# An antibody Fv against the strands and loops of Hsp15

The surface covered by this antibody Fv is a stretch of β-strands and neighbouring loops on the ribosome-associated heat shock protein Hsp15 from Caulobacteraceae. Hydrophobic side chains lie there among charged ones. Every structure and every shift in binding described here comes from computation, not measurement.

Target sequence: MSDLGLMATSASCRVDVWLWRARFVKTRSLAAALVERGAVRLTHQGRQVRLDKPSRCVHPGDSLVFSLNERITAVRIEALGERRGPPSEARALYSPLDVVDPG

Starting design: VH: QVQLVQSGAEVKKPGASVKVSCKASGYTSTGYSIHWVRQAPGQGLEWMGYIFSLLDLIKYAQNFQDRVTMTRDTSISTAYMELSRLRSDDTAVYYCARGRNNGIIFGIDYWGQGTTVTVSS VL: DIVMSQSPSSLSASVGDRVTITCKSSQSVYYYSFDKNYVAWYQQKPGKSPKLLIYWADKRESGVPDRFSGSGSGTDFTLTISSLQPEDFATYYCQQDYSDITFGQGTKLEIK

This is the structural model for those sequences.
């Protein structure tokens, strides 16, 4: 990374990959299906959107609200992770939200 | 100040329907679930279901699934619960209550004042 | 549905007493993914709406006095009031949120 090493690399990750790394869904294809059926809301820099593409990227500081197994889950993304690790590693990727922040 | 204000007491005959309103203020109501819980005289709390507007989710407790309808009007921050085919054992206080909409952090943290529904012939 | 069984159904106590109420669920309410027990406790005074005291079995809600504490895991849960105050005479409910919400039948705490 010569001159390119001076530019900050924006860390991002596909939302379907992140949901899988964080162990909210068992497989990436289940994560993609969750997003495609409109069950996920993303808040990025105070703006909330309904996701329709599993490839939409997320960043640390974003919030997600989603329904899974008839349970509403709301989290702030703390880290993107590098793999689907054990549950304790997965729990480190997010913090629970006390309340949903609609912006 | 979070507040949930419910419509007034109702007296109904068996076979009728009742619709209770719940107006939310002091927070963004679409970002939280509204639960409905009833309490028959001298009895405990019975969960009826919830509505969560942000994700267009409604879940009814199995015992009420064929008689209850939960709706909302987000423009006036108001949720509604309608119970049909009333019986005398539906006599109860009906509460609306705010649920924290996080499968990790849960709890029904603010409750309306309750609406008394009396079903008698 | 998960049945929540409270014990005792009623209890008489004096101001200053230590009070213990138990709640047993018909199946585990431990959510492995989040490492939490999905039990809450509520207080209800006559003619009033319930008030949330405890969630996650042992986490005190903001503004709840520290004489209230919760404990337990899996299927066995306890609410403790360490030094009973006059305003604590009420009915107490446990509640699970592991699946479709159910409440215990309640424990009525009365002045002795």
């Amino acid at each position: 990374m010569s001159d390119l090493g001076l530019m900050a690399t924006s860390a991002s990750c596909r939302v379907d990959v992140w949901l899988w790394r964080a162990r909210f869904v068992k497989t990436r294809s289940l994560a993609a299906a969750l997003v495609e059926r409109g069950a996920v809301r993303l808040t990025h820099q105070g703006r909330q959107v309904r996701l329709d593409k599993p490839s939409r990227c997320v960043h640390p500081g974003d919030s997600l609200v989603f329904s899974l197994n008839e349970r509403i889950t709301a989290v702030r993304i703390e880290a993107l992770g590098e793999r689907r690790g054990p549950p304790s590693e997965a729990r480190a990727l997010y913090s629970p939200l006390d309340v949903v922040d609609p912006g | 100040q979070v507040q949930l204000v419910q419509s007034g007491a109702e007296v109904k005959k068996p076979g009728a329907s009742v619709k209770v309103s719940c107006k939310a203020s002091g927070y963004t109501s679409t970002g939280y679930s509204i639960h409905w819980v009833r309490q028959a005289p001298g009895q405990g709390l019975e969960w009826m279901g919830y509505i969560f507007s942000l994700l267009d989710l409604i879940k009814y407790a199995q015992n009420f699934q064929d008689r209850v309808t939960m709706t909302r009007d987000t423009s006036i921050s108001t949720a509604y619960m309608e119970l049909s085919r009333l019986r005398s054992d539906d006599t109860a206080v009906y509460y609306c209550a705010r649920g924290r909409n996080n499968g990790i952090i849960f709890g029904i943290d603010y409750w309306g004042q309750g609406t008394t529904v009396t079903v008698s012939s | 549905d998960i049945v929540m069984s409270q014990s005792p159904s009623s209890l008489s106590a004096s101001v200053g007493d230590r009070v213990t109420i138990t709640c047993k669920s018909s199946q585990s309410v431990y959510y492995y993914s989040f490492d939490k027990n999905y039990v809450a406790w509520y207080q209800q005074k006559p003619g009033k709406s319930p008030k949330l005291l405890i969630y996650w079995a042992d986490k005190r809600e903001s503004g709840v006095p520290d004489r209230f504490s919760g404990s337990g895991s899996g299927t066995d849960f306890t609410l403790t009031i360490s030094s009973l105050q006059p305003e604590d005479f009420a009915t107490y409910y446990c509640q699970q949120d592991y699946s479709d919400i159910t409440f215990g039948q309640g424990t009525k705490l009365e002045i002795k």

Binder residues carry the label VH or VL, and unlabelled residues belong to the target. Numbering runs sequentially along each chain and follows no antibody scheme.

## Round 1: VH G31I and VH K59Y

Grafting VH G31I and VH K59Y onto the starting design loosens its predicted grip. VH G31 only grazes target V100, whereas VH K59 forms a salt bridge with E70. Tyrosine cannot supply that charge, a plausible cost, but the variant has no reliable pose to confirm it. Neither change is kept.

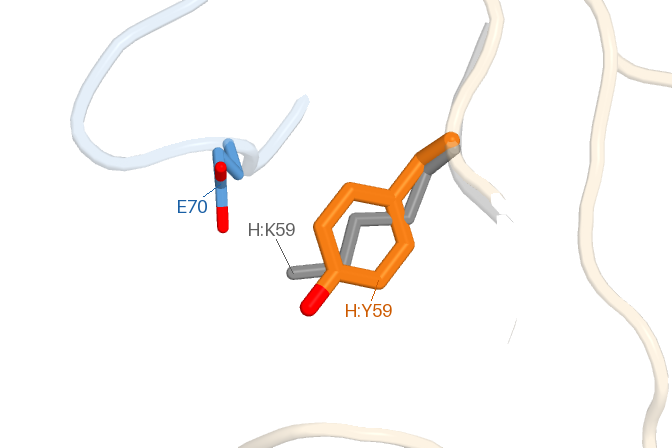
VH K59Y overlaid on the earlier pose beside target E70, with the old side chain gray, the new one orange and the target blue. Dashes in these pictures mark polar contacts in a single prediction; some don't hold up in repeat predictions, and the text doesn't count them.

## Round 2: VH L54W and VL F34W

With VH L54W and VL F34W under evaluation, the result is a looser predicted binder than the start. Beforehand, VH L54 rests on target V65 and hydrogen-bonds to R41 through its backbone, while VL F34 lies against F24 and Y94. Tryptophan may be too bulky at either site, though the variant cannot be placed with confidence. Both changes are dropped.

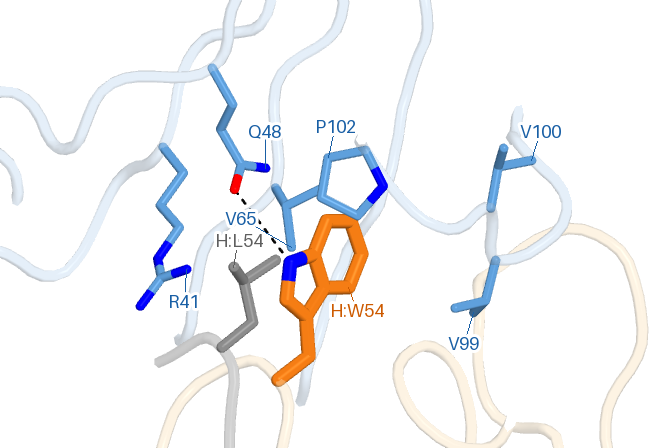
VH L54W with target R41, Q48, V65 and V100.

## Round 3: VL Y32D and VL D35Y

Relative to the start, VL Y32D with VL D35Y is predicted to bind about the same. VL D32 gives up the tyrosine's contacts with target P87 and R91, and VL S33 loses its backbone hydrogen bond to R91. The new VL Y35 leans on that arginine, perhaps compensating. The starting design stays.

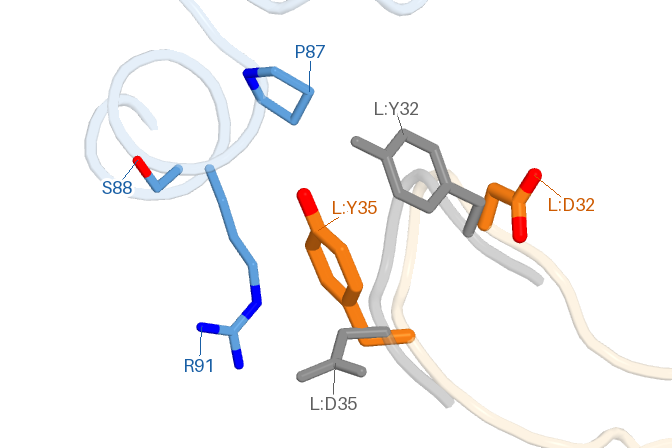
VL D35Y and VL Y32D with target P87, S88 and R91.

## Round 4: VH K59H and VL S99M

If VH K59H and VL S99M go ahead, the start is expected to remain the better binder, so neither is adopted. Histidine, shorter than lysine and mostly neutral, is probably a poorer partner for target E70. VL S99 has little contact with R71 to lose, and without a dependable pose the methionine's role is unknown.

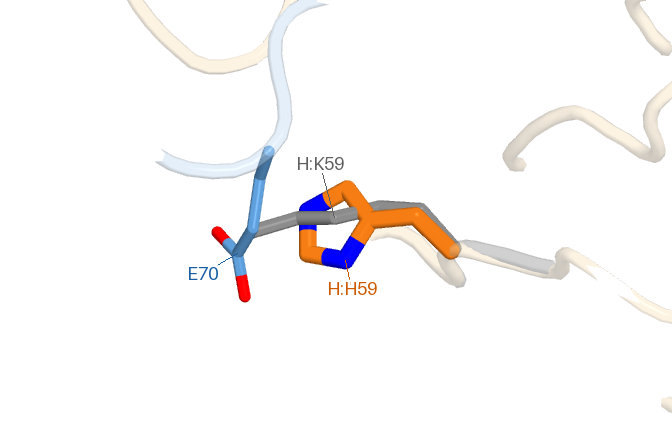
VH K59H overlaid on the earlier pose beside target E70.

## Round 5: VH G31L, VH Y50M and VL S33K

Together, VH G31L, VH Y50M and VL S33K are a large predicted gain for binding, and all carry forward. VL S33 offers a backbone hydrogen bond to target R91. The longer lysine instead bonds to the backbone of R23 and lies along F24, while its own backbone bonds to Y94. VH L31 merely brushes Q48, and VH M50 loses the tyrosine's bond to the E70 backbone and most of its contact with I72.

The pose also shifts, pairing VH D56 with target R41 and moving VH I104 from Y94 and P96 to A74. The lysine is an attractive explanation, but its share cannot be separated.

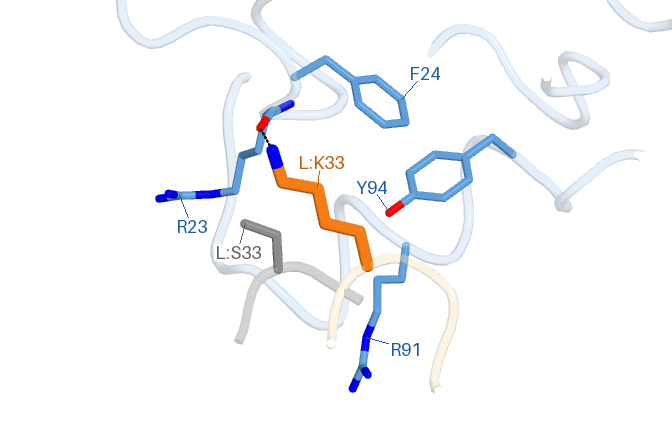
VL S33K with target R23, F24, R91 and Y94.

## Round 6: VH L55H, VH N101K and VL Y98K

Adding VH L55H, VH N101K and VL Y98K to the best design so far greatly weakens its modelled grip, and none is kept. VH L55 nestles among target R41, V65, F66, S67 and I72, VH N101 touches V99, and VL Y98 lies against R71. A polar ring in the leucine's place or a lysine beside R71 could be costly, but no trustworthy pose emerges.

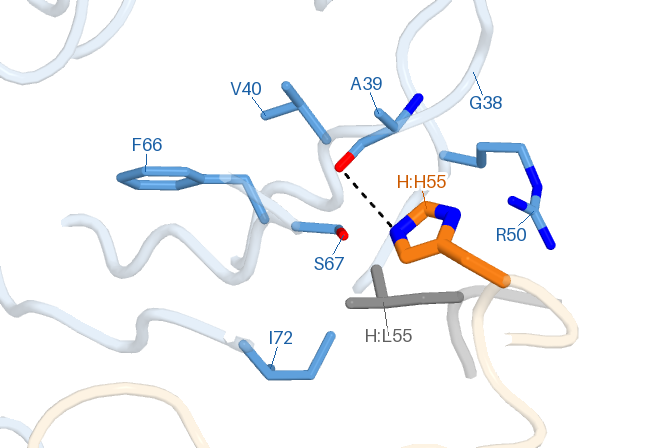
VH L55H with target A39, F66, S67 and I72.

## Round 7: VH L57W and VH K59N

The changes on test are VH L57W and VH K59N, and they give a far looser predicted binder. The original leucine covers target I72, and the lysine holds E70 by both side chain and backbone. The variant's placement is uncertain, so crowding by tryptophan and the missing charge are only likely causes. Both changes are discarded.

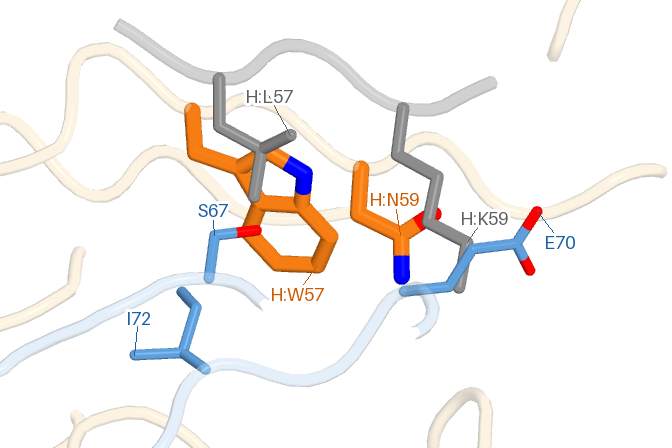
VH L57W and VH K59N with target S67, E70 and I72.

## Round 8: VH L57I and VH I105G

Compared with the best design so far, VH L57I with VH I105G is predicted to bind better, and both carry forward. VH I57 keeps the contact with target I72, while VH G105 gives up packing against D98. Some packing elsewhere goes too, as does a close approach of like charges between VL D100 and target E70. Glycine may let CDR-H3 settle differently, but the contacts do not clearly explain the gain.

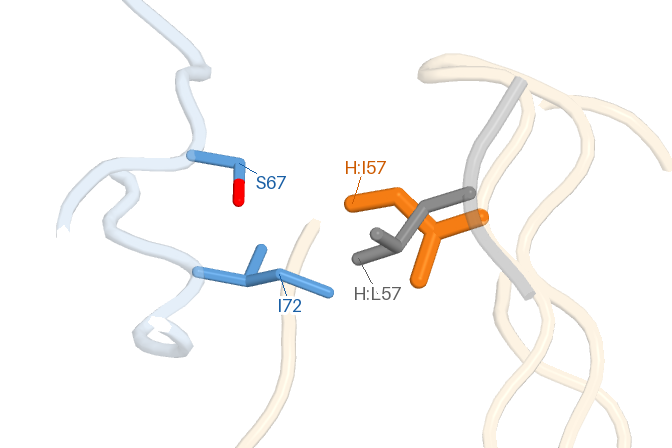
VH L57I with target S67 and I72.

## Round 9: VH L55W and VL K33I

If VH L55W and VL K33I are made, the best design so far remains much the better predicted binder, so it stays. The tryptophan reaches target V100 but leaves F66 and S67. Its neighbours VH F52 and VH L54 lose V65, suggesting that the large ring displaces CDR-H2. VL I33 still meets F24 and Y94, but its side chain cannot hydrogen-bond to the R23 backbone.

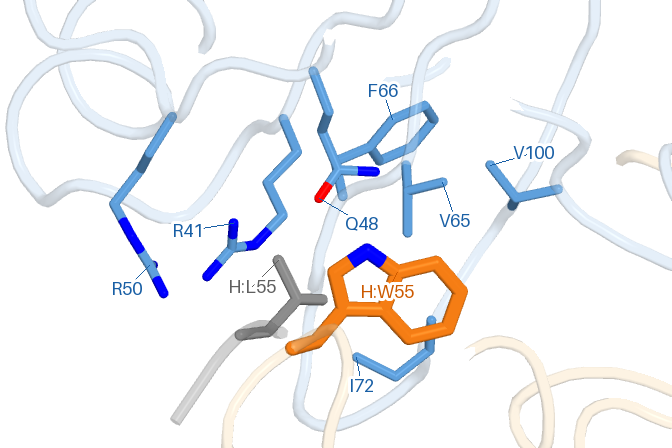
VH L55W with target R41, V65, F66, I72 and V100.

## Round 10: VH M50Y and VH G107L

VH M50Y with VH G107L is a large gain in computed binding, and both changes are kept. The restored tyrosine sits against target I72, which methionine scarcely reaches. VH position 107 makes no lasting target contact as glycine or leucine, yet the contacts of its loop change: VH N101 meets A74, VH G103 forms a backbone-to-backbone hydrogen bond with A74, and VH I104 moves from I72 to R71. Leucine may shape CDR-H3 to suit this strand, though either change could drive the gain.

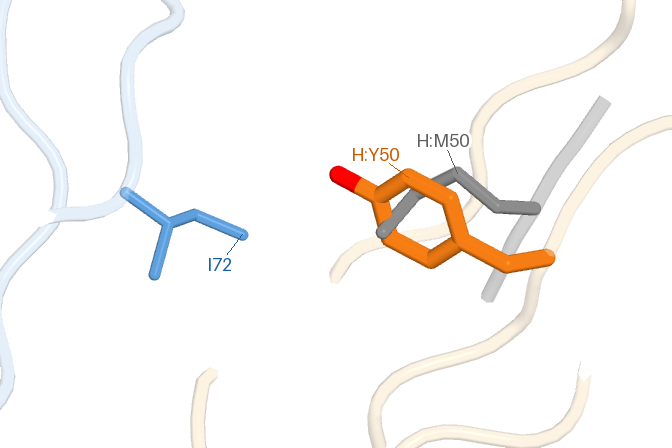
VH M50Y with target I72.

## Round 11: VH N102I and VL K33F

Grafting VH N102I and VL K33F onto the best design so far loosens its predicted hold, and neither is retained. VH I102 trades a faint contact with target L97 for packing against D98, whose charge it cannot complement. VL F33 keeps F24 and Y94 and adds a backbone bond to Y94, but forfeits the bond to R23. VH Y50 and VH I57 also leave I72, which may contribute.

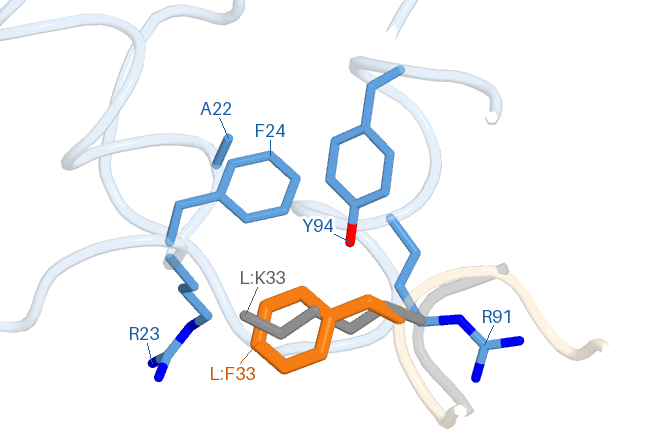
VL K33F with target R23, F24, R91 and Y94.

## Round 12: VH L54E and VL F34Y

Evaluating VH L54E with VL F34Y yields a far looser modelled binder, and the pair is set aside. Glutamate forms a salt bridge with target R41 but loses the backbone bond to it, along with leucine's packing against Q48 and V65. VL Y34 retains V75, Y94 and P96 but leaves T73. The new charge pair apparently cannot repay these losses.

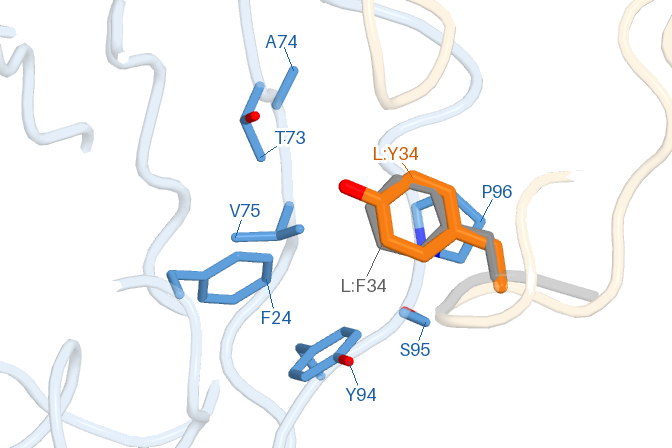
VL F34Y with target T73, V75, Y94 and P96.

## Round 13: VH L55Y, VL K33Y and VL Y55N

Relative to the best design so far, VH L55Y, VL K33Y and VL Y55N together are expected to bind far worse. VH Y55 turns from target F66 and S67 to V65 and Q48, while VH Y50 and VH F52 lose I72. VL Y33 touches R23 without hydrogen-bonding to it, and the short VL N55 loses the tyrosine's bond and packing with D98. Any of these could matter, and all three changes are dropped.

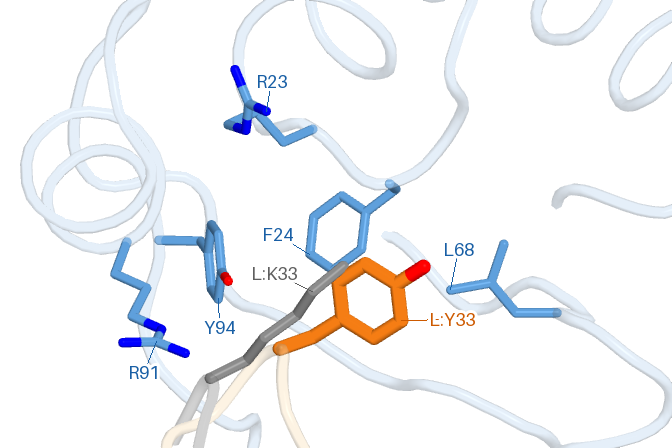
VL K33Y with target R23, F24, L68 and Y94.

## Round 14: VH R100L and VH G103T

Should VH R100L and VH G103T go ahead, the best design so far is predicted to win by a wide margin, so neither is kept. VH L100 touches target V99 where arginine touches V100. VH T103 bonds to the backbone of I72 and A74 and meets P96, but the pose shifts, and VH G105 loses the backbone bond it has by now formed with I72. Threonine may disturb a close fit that glycine permits.

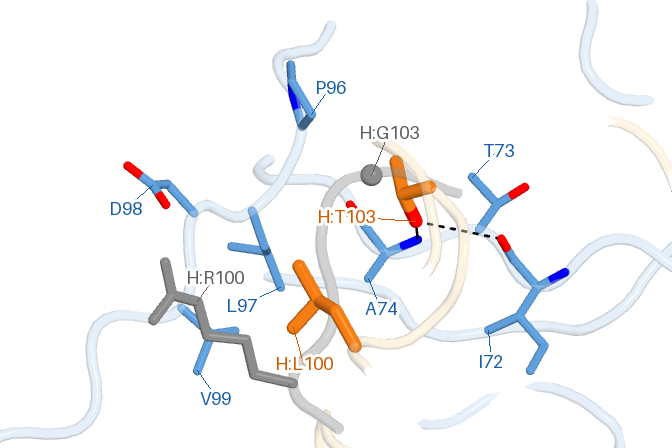
VH G103T and VH R100L with target I72, A74, P96 and V99.

## Round 15: VH N101V and VH N102L

VH N101V with VH N102L is roughly binding-neutral in the prediction, and the asparagines stay. Valine keeps target A74 and adds V99, while leucine exchanges a glancing contact with L97 for packing against D98. Meanwhile VL Y55 and VL W56 lose their packing with D98, and VL K59 its salt bridge, so gains and losses seem to cancel.

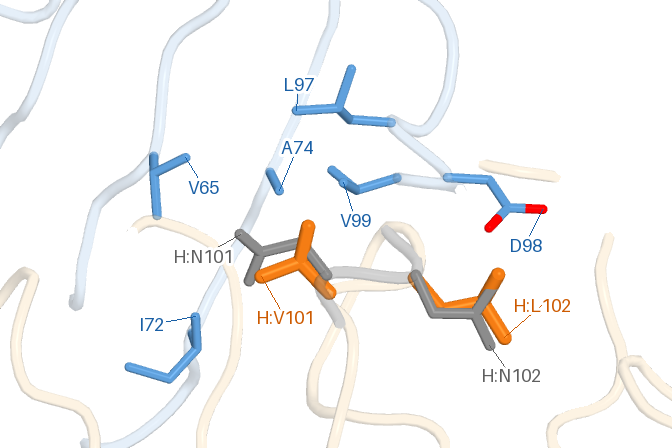
VH N101V and VH N102L with target A74, L97, D98 and V99.

## Round 16: VL Y32E and VL E61D

Placing VL Y32E and VL E61D on the best design so far leaves its predicted grip about unchanged, and neither is carried on. VL position 32 only skims target R91 with either side chain, so the glutamate gains no salt bridge. VL position 61 has no stable target contact before or after.

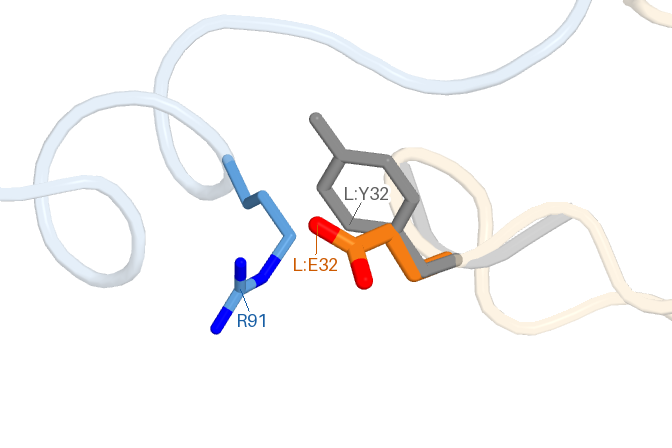
VL Y32E with target R91.

## Round 17: VL K33Y and VL E61D

Here VL K33Y and VL E61D are evaluated, giving a looser predicted binder that is not kept. Tyrosine loses the lysine's bond to target R23 and its packing against F24, and only brushes R91 and Y94. VL D61 again makes no steady contact and belongs to the neutral pair of round 16, so losing the lysine is the likelier cause.

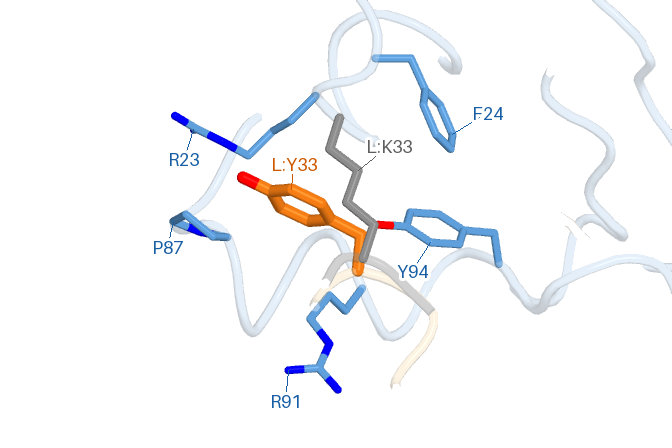
VL K33Y with target R23, F24, R91 and Y94.

## Round 18: VL F34W and VL Y55H

Against the best design so far, VL F34W with VL Y55H is computed to bind far worse, and both are rejected. Tryptophan exchanges target T73 for S95, while histidine loses the tyrosine's hydrogen bond and packing with D98. VH G103 also loses its backbone bond to A74. Excess bulk at one site and insufficient reach at the other are both plausible causes.

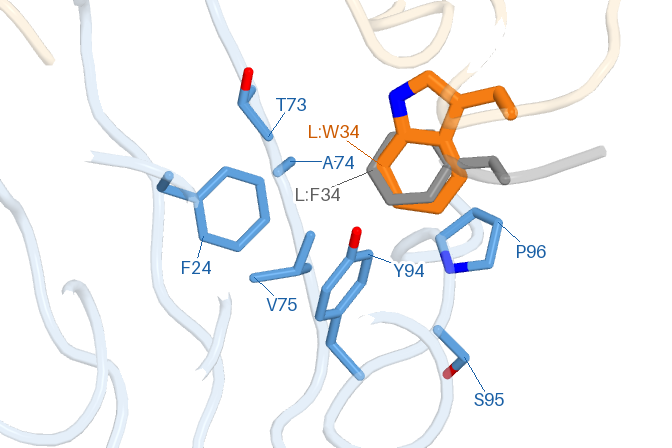
VL F34W with target T73, V75, Y94, S95 and P96.

## The highest-ranked design

The round 10 design ranks best in the series, with far better predicted binding than the start and a confidently modelled interface. It differs from the start by VH G31L, VH L57I, VH I105G, VH G107L and VL S33K.

Final design: VH: QVQLVQSGAEVKKPGASVKVSCKASGYTSTLYSIHWVRQAPGQGLEWMGYIFSLLDIIKYAQNFQDRVTMTRDTSISTAYMELSRLRSDDTAVYYCARGRNNGIGFLIDYWGQGTTVTVSS VL: DIVMSQSPSSLSASVGDRVTITCKSSQSVYYYKFDKNYVAWYQQKPGKSPKLLIYWADKRESGVPDRFSGSGSGTDFTLTISSLQPEDFATYYCQQDYSDITFGQGTKLEIK

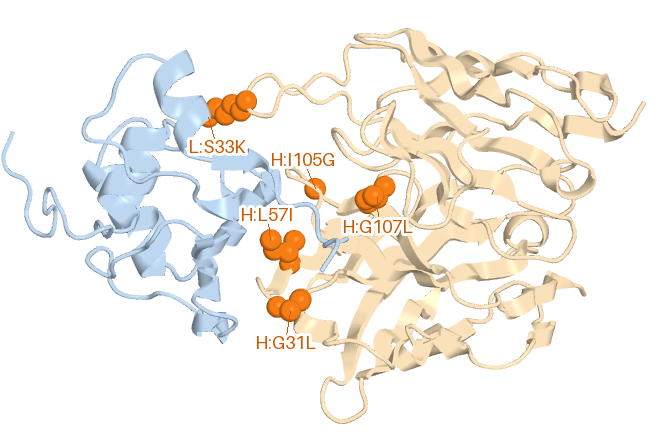
The final complex, with the target pale blue, the binder pale orange and side chains that differ from the start as orange spheres.

## What this surface asks of a binder

Because the changes come in groups, preferences at single positions are inferences. Around target I72, V65 and R41, the predictions favor aromatic VH Y50 and VH F52 beside medium-sized aliphatic VH L54, VH L55 and VH I57. They also favor a CDR-H3 that pairs with the target backbone at A74 and I72, here through VH G103 and VH G105.

On the VL side, the preferred arrangement has VL K33 reaching the R23 backbone, VL F34 among T73, V75, Y94 and P96, and VL Y55, VL W56 and VL K59 around D98. VL positions 32 and 61 and VH positions 101 and 102 appear more tolerant.

The predictions argue against rings at VH positions 54, 55 and 57, an acid at VH position 54, hydrophobic or aromatic replacements for VL K33, enlarging VL F34 and shortening VL Y55. Every variant that replaces VH K59, a partner of target E70 in several poses, also ranks lower.